The target is a bacterial DNA-binding protein.

Target sequence: MNYPWLDEYCSQKPGAVKEFKVEWNATRYLIGGKMFALCGSDNTGRPIITLKLLPAEGDFFRSQYTDILPGYYMNKVHWNSVYLDGAVPDEVLRGLVDQSYDILLASLPKKVRQELL

Starting antibody Fv, with VH and VL each numbered sequentially: VH: QVQLVQSGAEVKKPGSSVKVSCKASGYTFSTPNISWVRQAPGQGLEYLGIINLRNGKTNYNEKFKGRVTITADKSTSTAYMELSSLRSEDTAVYYCARNPGYTRKGNGPMDVWGQGTMVTVSS VL: DVVMTQSPLSLPVTLGQPASISCRSSQSPLDEEEFPLLYWFQQRPGQSPRRLIYEISNRDSGVPDRFSGSGSGTDFTLKISRVEAEDVGVYYCMQDFFFRITFGQGTKLEIK

The predicted pose of the binder on its target:
């Protein structure tokens, strides 16, 4: 695990709720009932965080970093998995978490969004 | 050439244990994982579990947890599956299969299978 | 536990005609974004299983293009556009979702 700050960073997002999903053996971070981050494993047990990006942003980051792949167990159009034992720079990963959070926050009904913030 | 070669057929009594080996060749053993699947005569496929060859951690189908043990020996490129407290319904062909990691070209579980090992449990 | 239900369980087909095998997962998606991974395997008589399709629709190397996979959510389909004699065997779907791996019961394809 090369990102010891990651759990706290996701948990500190305004309105964020952290949930361990026993059925998945994985941790979800939610905003308004919508998942913006999923910490789990790929099919070989390597740790990943799976995040929602705009499709063009996903395409770009996968082209730049071998440790970023299309989402595992998630819709591959928007979701991307980042290896947490890899070499993606901290600031890049922070930015990806931010984008995922912002996308899901913006998808909430306006009243719900205002009540959470 | 990627290949998984399993140990030979076994006849076992109820209550005993069986240990099936699966020797890999033609690739770097330490990267792909090894999973195990069984097939009772005339029946379908049933997943048993997987071992992570990087760290030795296992994940088992809950139906078999407590009776199945999967191990590996990197020095011989061999994985093992041991099933204890055998019953007649454990009579089956046992397969090992290779699980390569997720890649850009898309791979996933069970891309190469061993030839199978018949285990017969009878009194 | 997730149950993968295949239909039909027995599929007699005339040579050169299409065949279609369906696979349904009992697991309801918790969110439309969540996407269990689905695979198709072929087991010819007396042989080990062989993977045909990975991640719903991608053919493995060496698999003829008459095989195609499709589907989403809980409903998935394997199609063979023109059945050949070598296609005889049992076909299995398999779902992988967070290491919960479950096979369907199998569909036996026969030439009538």
């Amino acid at each position: 695990m090369n990102y010891p700050w990651l759990d706290e960073y996701c948990s500190q997002k305004p309105g964020a709720v952290k949930e361990f999903k026993v059925e998945w053996n994985a941790t979800r971070y939610l905003i308004g009932g919508k998942m913006f981050a999923l910490c789990g494993s790929d099919n070989t047990g390597r740790p990943i965080i799976t995040l929602k990006l705009l499709p063009a942003e996903g395409d770009f980051f996968r082209s730049q970093y071998t440790d970023i792949l299309p989402g595992y167990y998630m819709n591959k159009v928007h979701w991307n998995s980042v290896y947490l034992d890899g070499a993606v720079p901290d600031e890049v990963l922070r930015g990806l978490v931010d984008q995922s959070y912002d996308i899901l926050l913006a998808s909430l009904p306006k009243k719900v969004r205002q009540e959470l913030l | 050439q990627v290949q998984l070669v399993q140990s030979g057929a076994e006849v076992k009594k109820p209550g005993s244990s069986v240990k099936v080996s699966c020797k890999a060749s033609g690739y770097t053993f330490s990267t792909p994982n090894i999973s195990w699947v069984r097939q009772a005569p005339g029946q379908g496929l049933e997943y048993l579990g997987i071992i992570n060859l990087r760290n030795g951690k296992t994940n088992y189908n809950e139906k078999f947890k407590g009776r199945v043990t999967i191990t590996a020996d990197k020095s011989t490129s061999t994985a093992y599956m041991e099933l204890s407290s055998l019953r007649s319904e454990d009579t089956a062909v046992y397969y090992c299969a290779r699980n390569p990691g997720y890649t850009r070209k898309g791979n996933g579980p069970m891309d190469v299978w061993g030839q199978g090992t018949m285990v017969t449990v009878s009194s | 536990d997730v149950v993968m239900t295949q239909s039909p369980l027995s599929l007699p087909v005339t040579l050169g005609q299409p065949a279609s095998i369906s696979c349904r997962s009992s697991q309801s998606p918790l969110d439309e974004e969540e996407f269990p991974l689905l695979y198709w395997f072929q087991q010819r008589p007396g042989q080990s299983p062989r993977r045909l399709i990975y991640e719903i629709s991608n053919r493995d190397s060496g698999v003829p293009d008459r095989f195609s996979g499709s589907g989403s959510g809980t409903d998935f389909t394997l199609k063979i556009s023109r059945v050949e004699a070598e296609d005889v065997g049992v076909y299995y779907c398999m779902q992988d979702f967070f290491f919960r791996i479950t096979f369907g019961q199998g569909t036996k394809l026969e030439i009538k």

Every structure and every effect on binding described here is a computational prediction, not a measurement.

## Round 1: CDR-H1 and CDR-L1

Does the variant with VH P32S and VL E33D/F35E hold the target more tightly than the start? Seemingly yes, by a large predicted margin.

VL E35 keeps the phenylalanine's backbone hydrogen bond to target Y73 and its contact with M74, and its negative charge adds a salt bridge to target K76. That lysine gives up its links to VH Y102 and VL E55, while VL E34 loses its bridge to target R28. The shorter VL D33 preserves the salt bridge to target K52 and the hydrogen bonds to N75 and W79, and now also rests against N75. VH 32 has no steady contact before or after.

The new charge pair may help, but the swaps came together, so none can take the credit alone. All three carry forward into the reference, the best design so far.

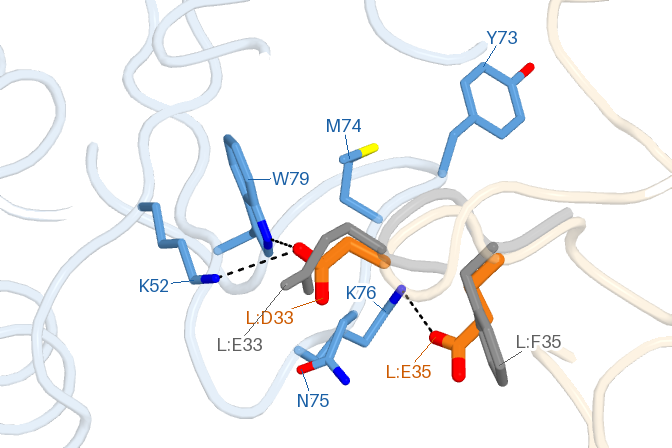
VL E33D/F35E, with old side chains in gray, new ones in orange, and target K52, Y73, M74, N75, K76 and W79 in blue. Only one of the repeated predictions is pictured each time, with dashes for its possible hydrogen bonds; only those that persist from model to model count as bonds in the text.

## Round 2: VL 98

Does VL F98Q retain, exceed or fall short of the reference's binding? It is predicted to fall far short.

In CDR-L3, F98 nestles against target W24, L38 and Y73, and its backbone hydrogen-bonds to Y73. The glutamine variant cannot be placed reliably on the target, so its contacts are unknown. A polar amide is probably a poor substitute for a ring on this hydrophobic patch.

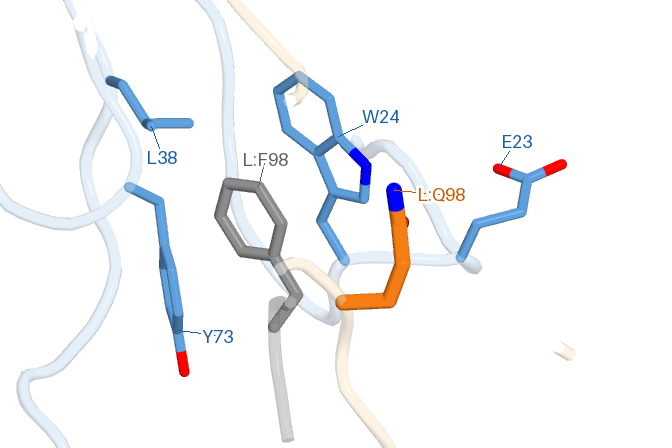
VL F98Q laid onto the reference's pose, beside target E23, W24, L38 and Y73.

## Round 3: VL 98

Does VL F98L make the association less stable? Yes, much less stable in the prediction.

Again the variant has no trustworthy pose. Leucine is hydrophobic but smaller and not flat, which suggests that target W24, L38 and Y73 need the ring's shape as well as its greasiness. VL F98 stays.

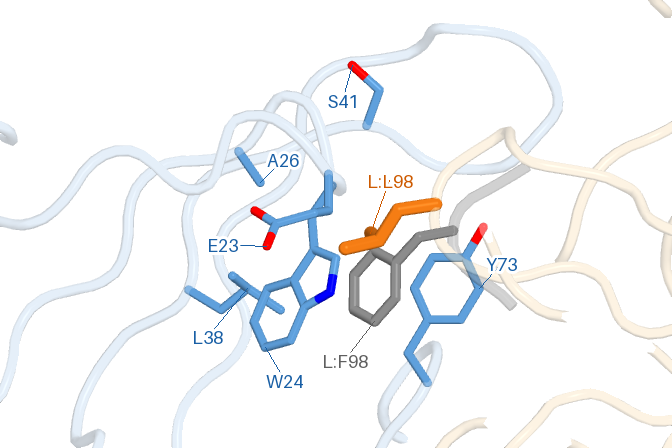
VL F98L near target W24, A26, L38 and Y73.

## Round 4: VH 109

Is VH P109L harmful or helpful to the complex? It is predicted to help, and it joins the reference.

Both side chains at this CDR-H3 position only graze target N43. Next door, however, the backbone of VH G108 gains a hydrogen bond to N43, while VL F99 loses contact with target D42. Removing proline's rigid ring may let the loop settle more favorably.

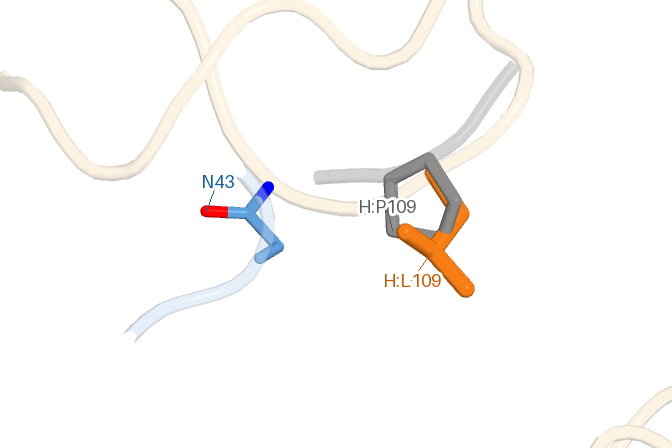
VH P109L beside target N43.

## Round 5: VH 52

Does the VH N52F variant hold on more tightly? Seemingly not; its predicted grip stays similar.

In CDR-H2, N52 hydrogen-bonds to the backbone of target T44, whereas phenylalanine lies against T44 and G45. Trading the polar bond for packing appears to come out even, and the reference keeps asparagine.

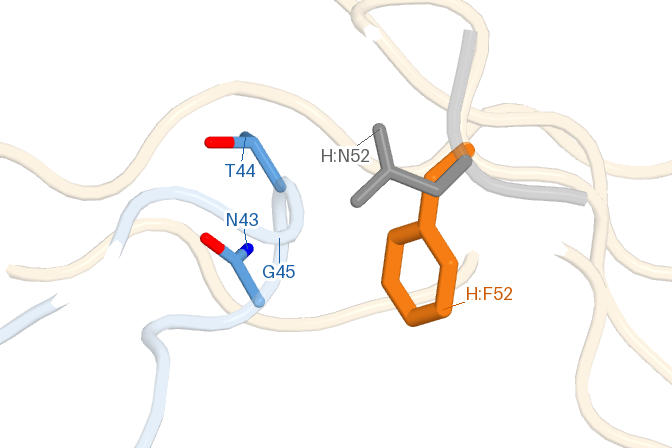
VH N52F with target N43, T44 and G45.

## Round 6: VH 33

Does VH N33G retain, exceed or fall short of the reference's binding? Its computed binding exceeds it, so the swap is kept.

N33, in CDR-H1, hydrogen-bonds to the backbone of target N43 and presses on T44. Glycine gives up the bond and only skims T44, but VH N52 now reaches target G45. Removing the side chain may leave this target loop room for a better fit.

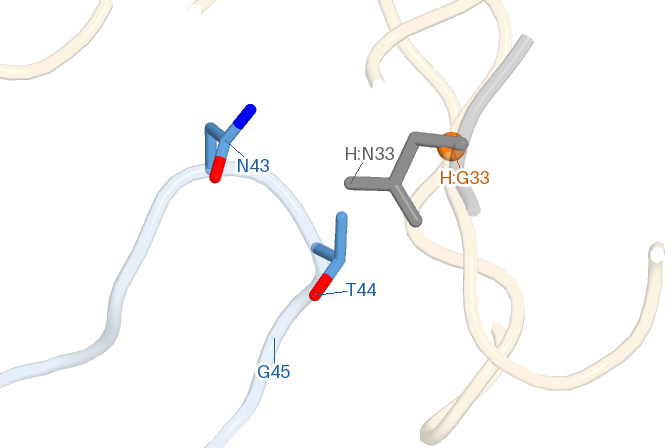
VH N33G beside target N43, T44 and G45.

## Round 7: VL 32

Does VL E32Y make the association less stable? Yes, the modelled association weakens, and the swap is dropped.

Glutamate and tyrosine both make only glancing contact with target N75 from this CDR-L1 position. The lost negative charge could matter, but the contacts do not explain the result.

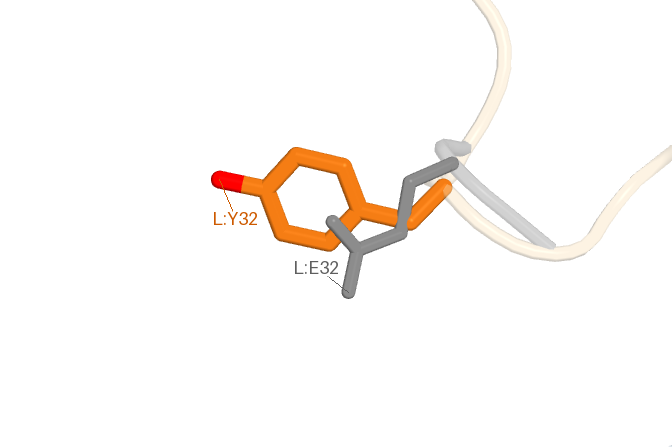
VL E32Y, with no target residue near enough to draw.

## Round 8: VL 97

Is VL F97S harmful or helpful to the complex? Very harmful, according to the prediction.

F97, in CDR-L3, sits against the rings of target W24 and Y73. Serine leaves W24 and hardly reaches Y73. Elsewhere, VL F98 loses its backbone bond to target Y73, VL D33 its salt bridge to target K52, and VH L109 its packing with target N43. The ring may steady the wider interface, and it stays in the reference.

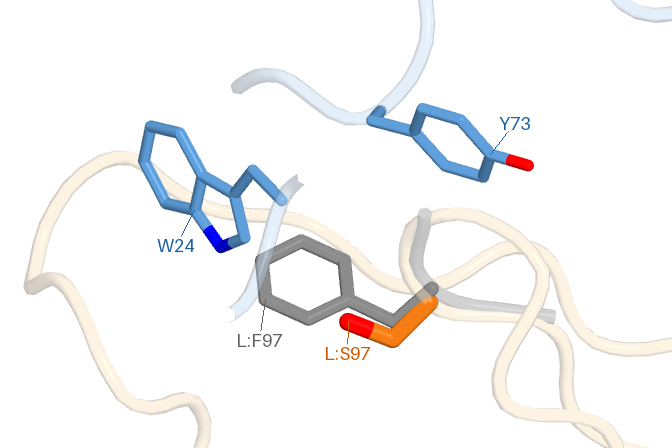
VL F97S with target W24 and Y73.

## Round 9: VH 53

Does the VH L53I variant grip the target more tightly? Seemingly not; its predicted hold is about the same.

L53, in CDR-H2, just brushes target T44, and isoleucine makes no lasting contact. Moving a hydrophobic branch probably matters little at the rim of the interface. The reference is unchanged.

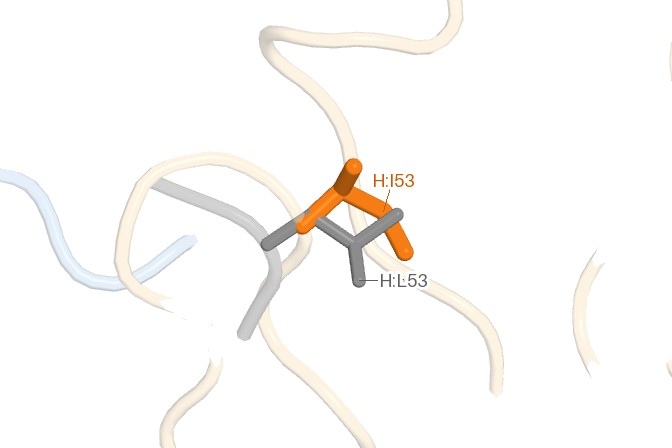
VH L53I, with no target residue close enough to show.

## Round 10: VL 98

Does VL F98W retain, exceed or fall short of the reference's binding? Its predicted binding falls far short, so it is set aside.

Tryptophan keeps phenylalanine's contacts with target W24, L38 and Y73 and even adds A26. However, neighboring VL F99 loses its backbone hydrogen bond to target Y73. The larger ring may fit only by nudging CDR-L3 out of position, so touching more of the target need not mean fitting it better.

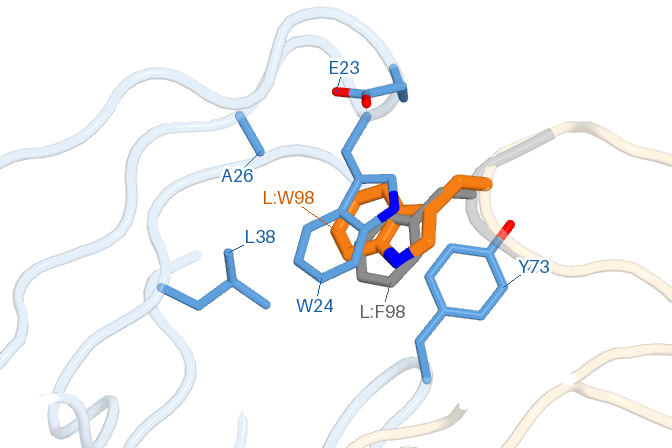
VL F98W among target E23, W24, A26, L38 and Y73.

## Round 11: CDR-H3, CDR-L1 and CDR-L3

Does VH T103I with VL E32S/F97M make the association less stable? Yes, it is computed to be far less stable, and none of the swaps is kept.

VH 103 loses its faint touch on target L69, as VL 32 does on target N75. VL M97 still meets target W24 and Y73, though without an aromatic face. VH Y102 loses its packing with target D42 and its backbone bond to N43. Meanwhile VH N52 trades contact with target G45 for a bond to the T44 backbone, and VH R104 gains contact with target T66.

The missing ring is a plausible cause, given round 8, but the other swaps could share the blame.

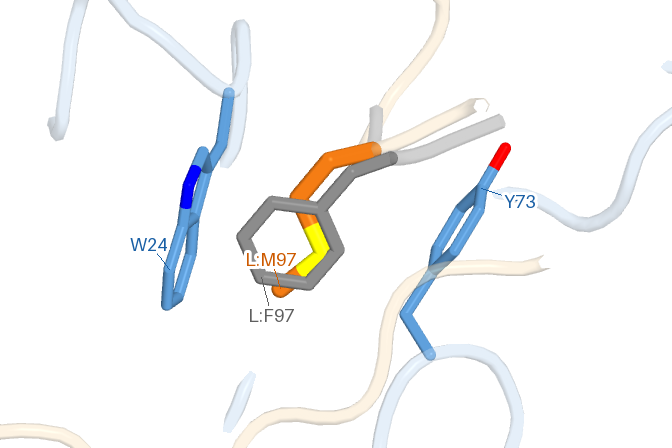
VL F97M beside target W24 and Y73.

## Round 12: VL 97

Is VL F97L harmful or helpful to the complex? It is predicted to be very harmful.

Leucine keeps the contact with target Y73 but not with W24, and VH Y102 loses its packing against target D42. With serine and methionine in mind, this suggests that a flat ring suits these two aromatic partners best. VL F97 remains.

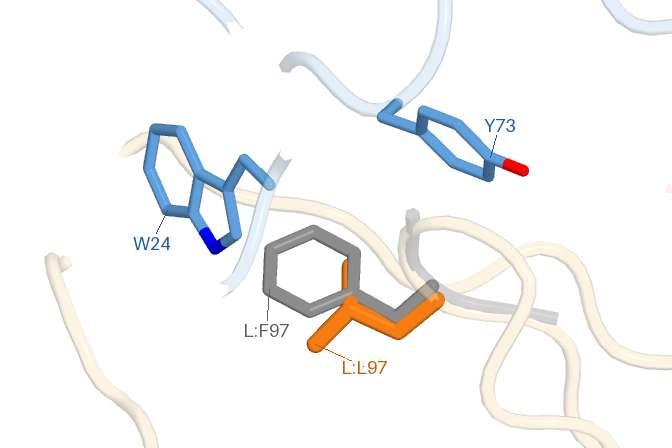
VL F97L with target W24 and Y73.

## Round 13: VH 100

Does the VH P100G variant hold on more tightly? Seemingly yes; its modelled grip improves, and it becomes the reference.

Neither residue does more than skim target N43 and T44, but the surrounding CDR-H3 contacts shift. Target N43 now bonds to the backbone of VH G101 instead of VH Y102 and G108, and gains packing from VH N99. VH R104 also settles against target T66. As in round 4, replacing a proline may free the loop to place its other residues better.

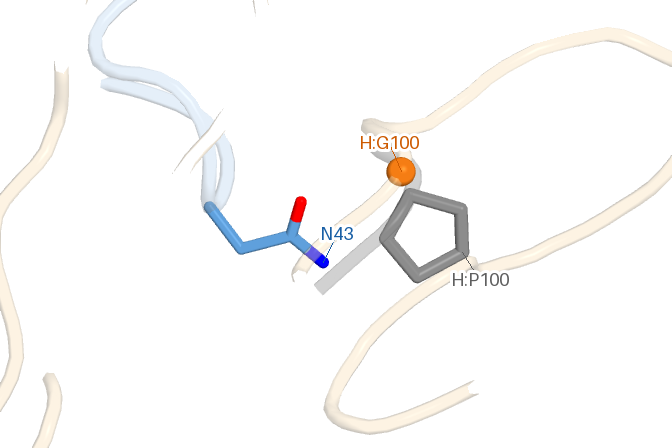
VH P100G near target N43.

## Round 14: VL 98

Does VL F98E retain, exceed or fall short of the reference's binding? It falls far short in the prediction and is not kept.

Glutamate retains contact with target W24 and the backbone bond to Y73, but abandons the packing with L38 and Y73 for N25, G40 and S41, hydrogen-bonding to S41. VL L30 gains contact with target K21 and W24, and VH N99 bonds to the target N43 backbone. Against that, VL E35 loses its bridge to target K76, and VH N52 and R104 lose packing with target G45 and T66. The new polar bonds apparently cannot replace a ring seated in the hydrophobic patch.

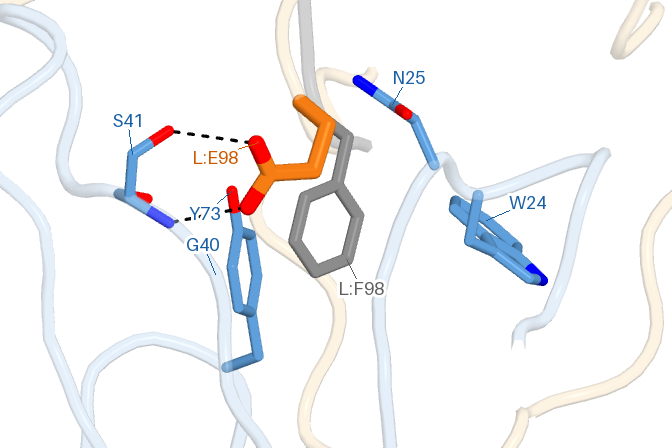
VL F98E, with the old binder laid onto the new pose, near target W24, N25, G40, S41 and Y73.

## Round 15: CDR-H3 and CDR-L1

Does VH R104Y with VL E34L/L37V make the association less stable? Yes, predicted stability drops sharply, and the reference stands.

VH R104 hydrogen-bonds to the backbone of target R62 and leans on T66, whereas tyrosine finds no steady partner. VL L34 keeps glutamate's contact with target W24 and adds M74, and VL V37 still meets target Y72 and Y73. Target N43 exchanges its contacts with VH N99 and G101 for backbone bonds from VH G100 and G108, and VH N52 leaves target G45. Losing the arginine's long reach may be the main cost, though no variant isolates it.

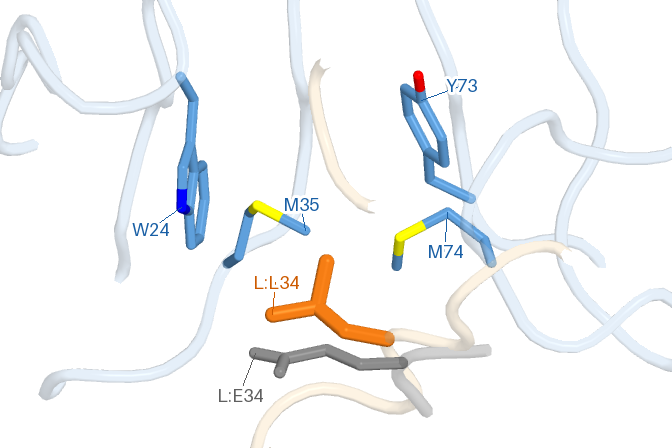
VL E34L with target W24, M35, Y73 and M74.

## What the predictions favor

The best design overall comes from round 13. It carries VH P32S/N33G/P100G/P109L and VL E33D/F35E, has a confidently modelled interface, and is predicted to bind far better than the start.

Its sequence: VH: QVQLVQSGAEVKKPGSSVKVSCKASGYTFSTSGISWVRQAPGQGLEYLGIINLRNGKTNYNEKFKGRVTITADKSTSTAYMELSSLRSEDTAVYYCARNGGYTRKGNGLMDVWGQGTMVTVSS VL: DVVMTQSPLSLPVTLGQPASISCRSSQSPLDEDEEPLLYWFQQRPGQSPRRLIYEISNRDSGVPDRFSGSGSGTDFTLKISRVEAEDVGVYYCMQDFFFRITFGQGTKLEIK

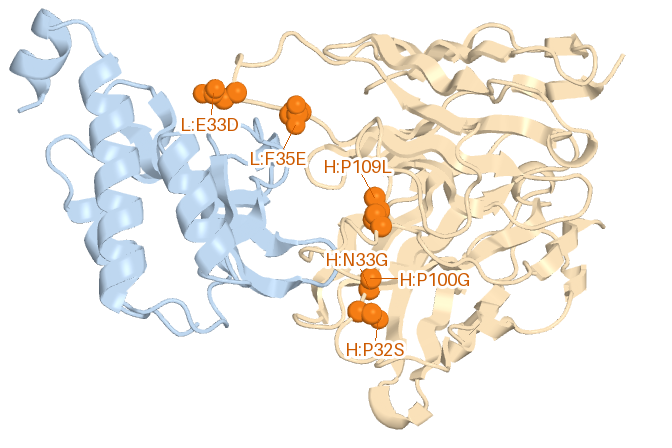
The whole final complex, with the target in pale blue, the binder in pale orange, and side chains that differ from the start as orange spheres.

Above all, the predictions favor phenylalanine at VL 97 and 98, against the patch formed by target W24, L38 and Y73. Smaller or polar replacements fare much worse at both positions, as do tryptophan and glutamate at 98. VL L37, D96 and F99 also engage target Y73.

Nearby, the favored design pairs acidic VL D33 and E35 with target K52 and K76, though those swaps were tested only in a group. Glutamate is preferred to tyrosine at VL 32, for no clear structural reason.

Around target N43 to G45, the predictions appear to favor room and backbone freedom: glycine at VH 33 and 100, and leucine instead of proline at VH 109. The swaps tried at VH 52 and 53 make little difference. VH Y102, never varied, lies against target L69, P70 and Y72, and VH R104 reaches the target R62 backbone; both look worth keeping, on less direct evidence.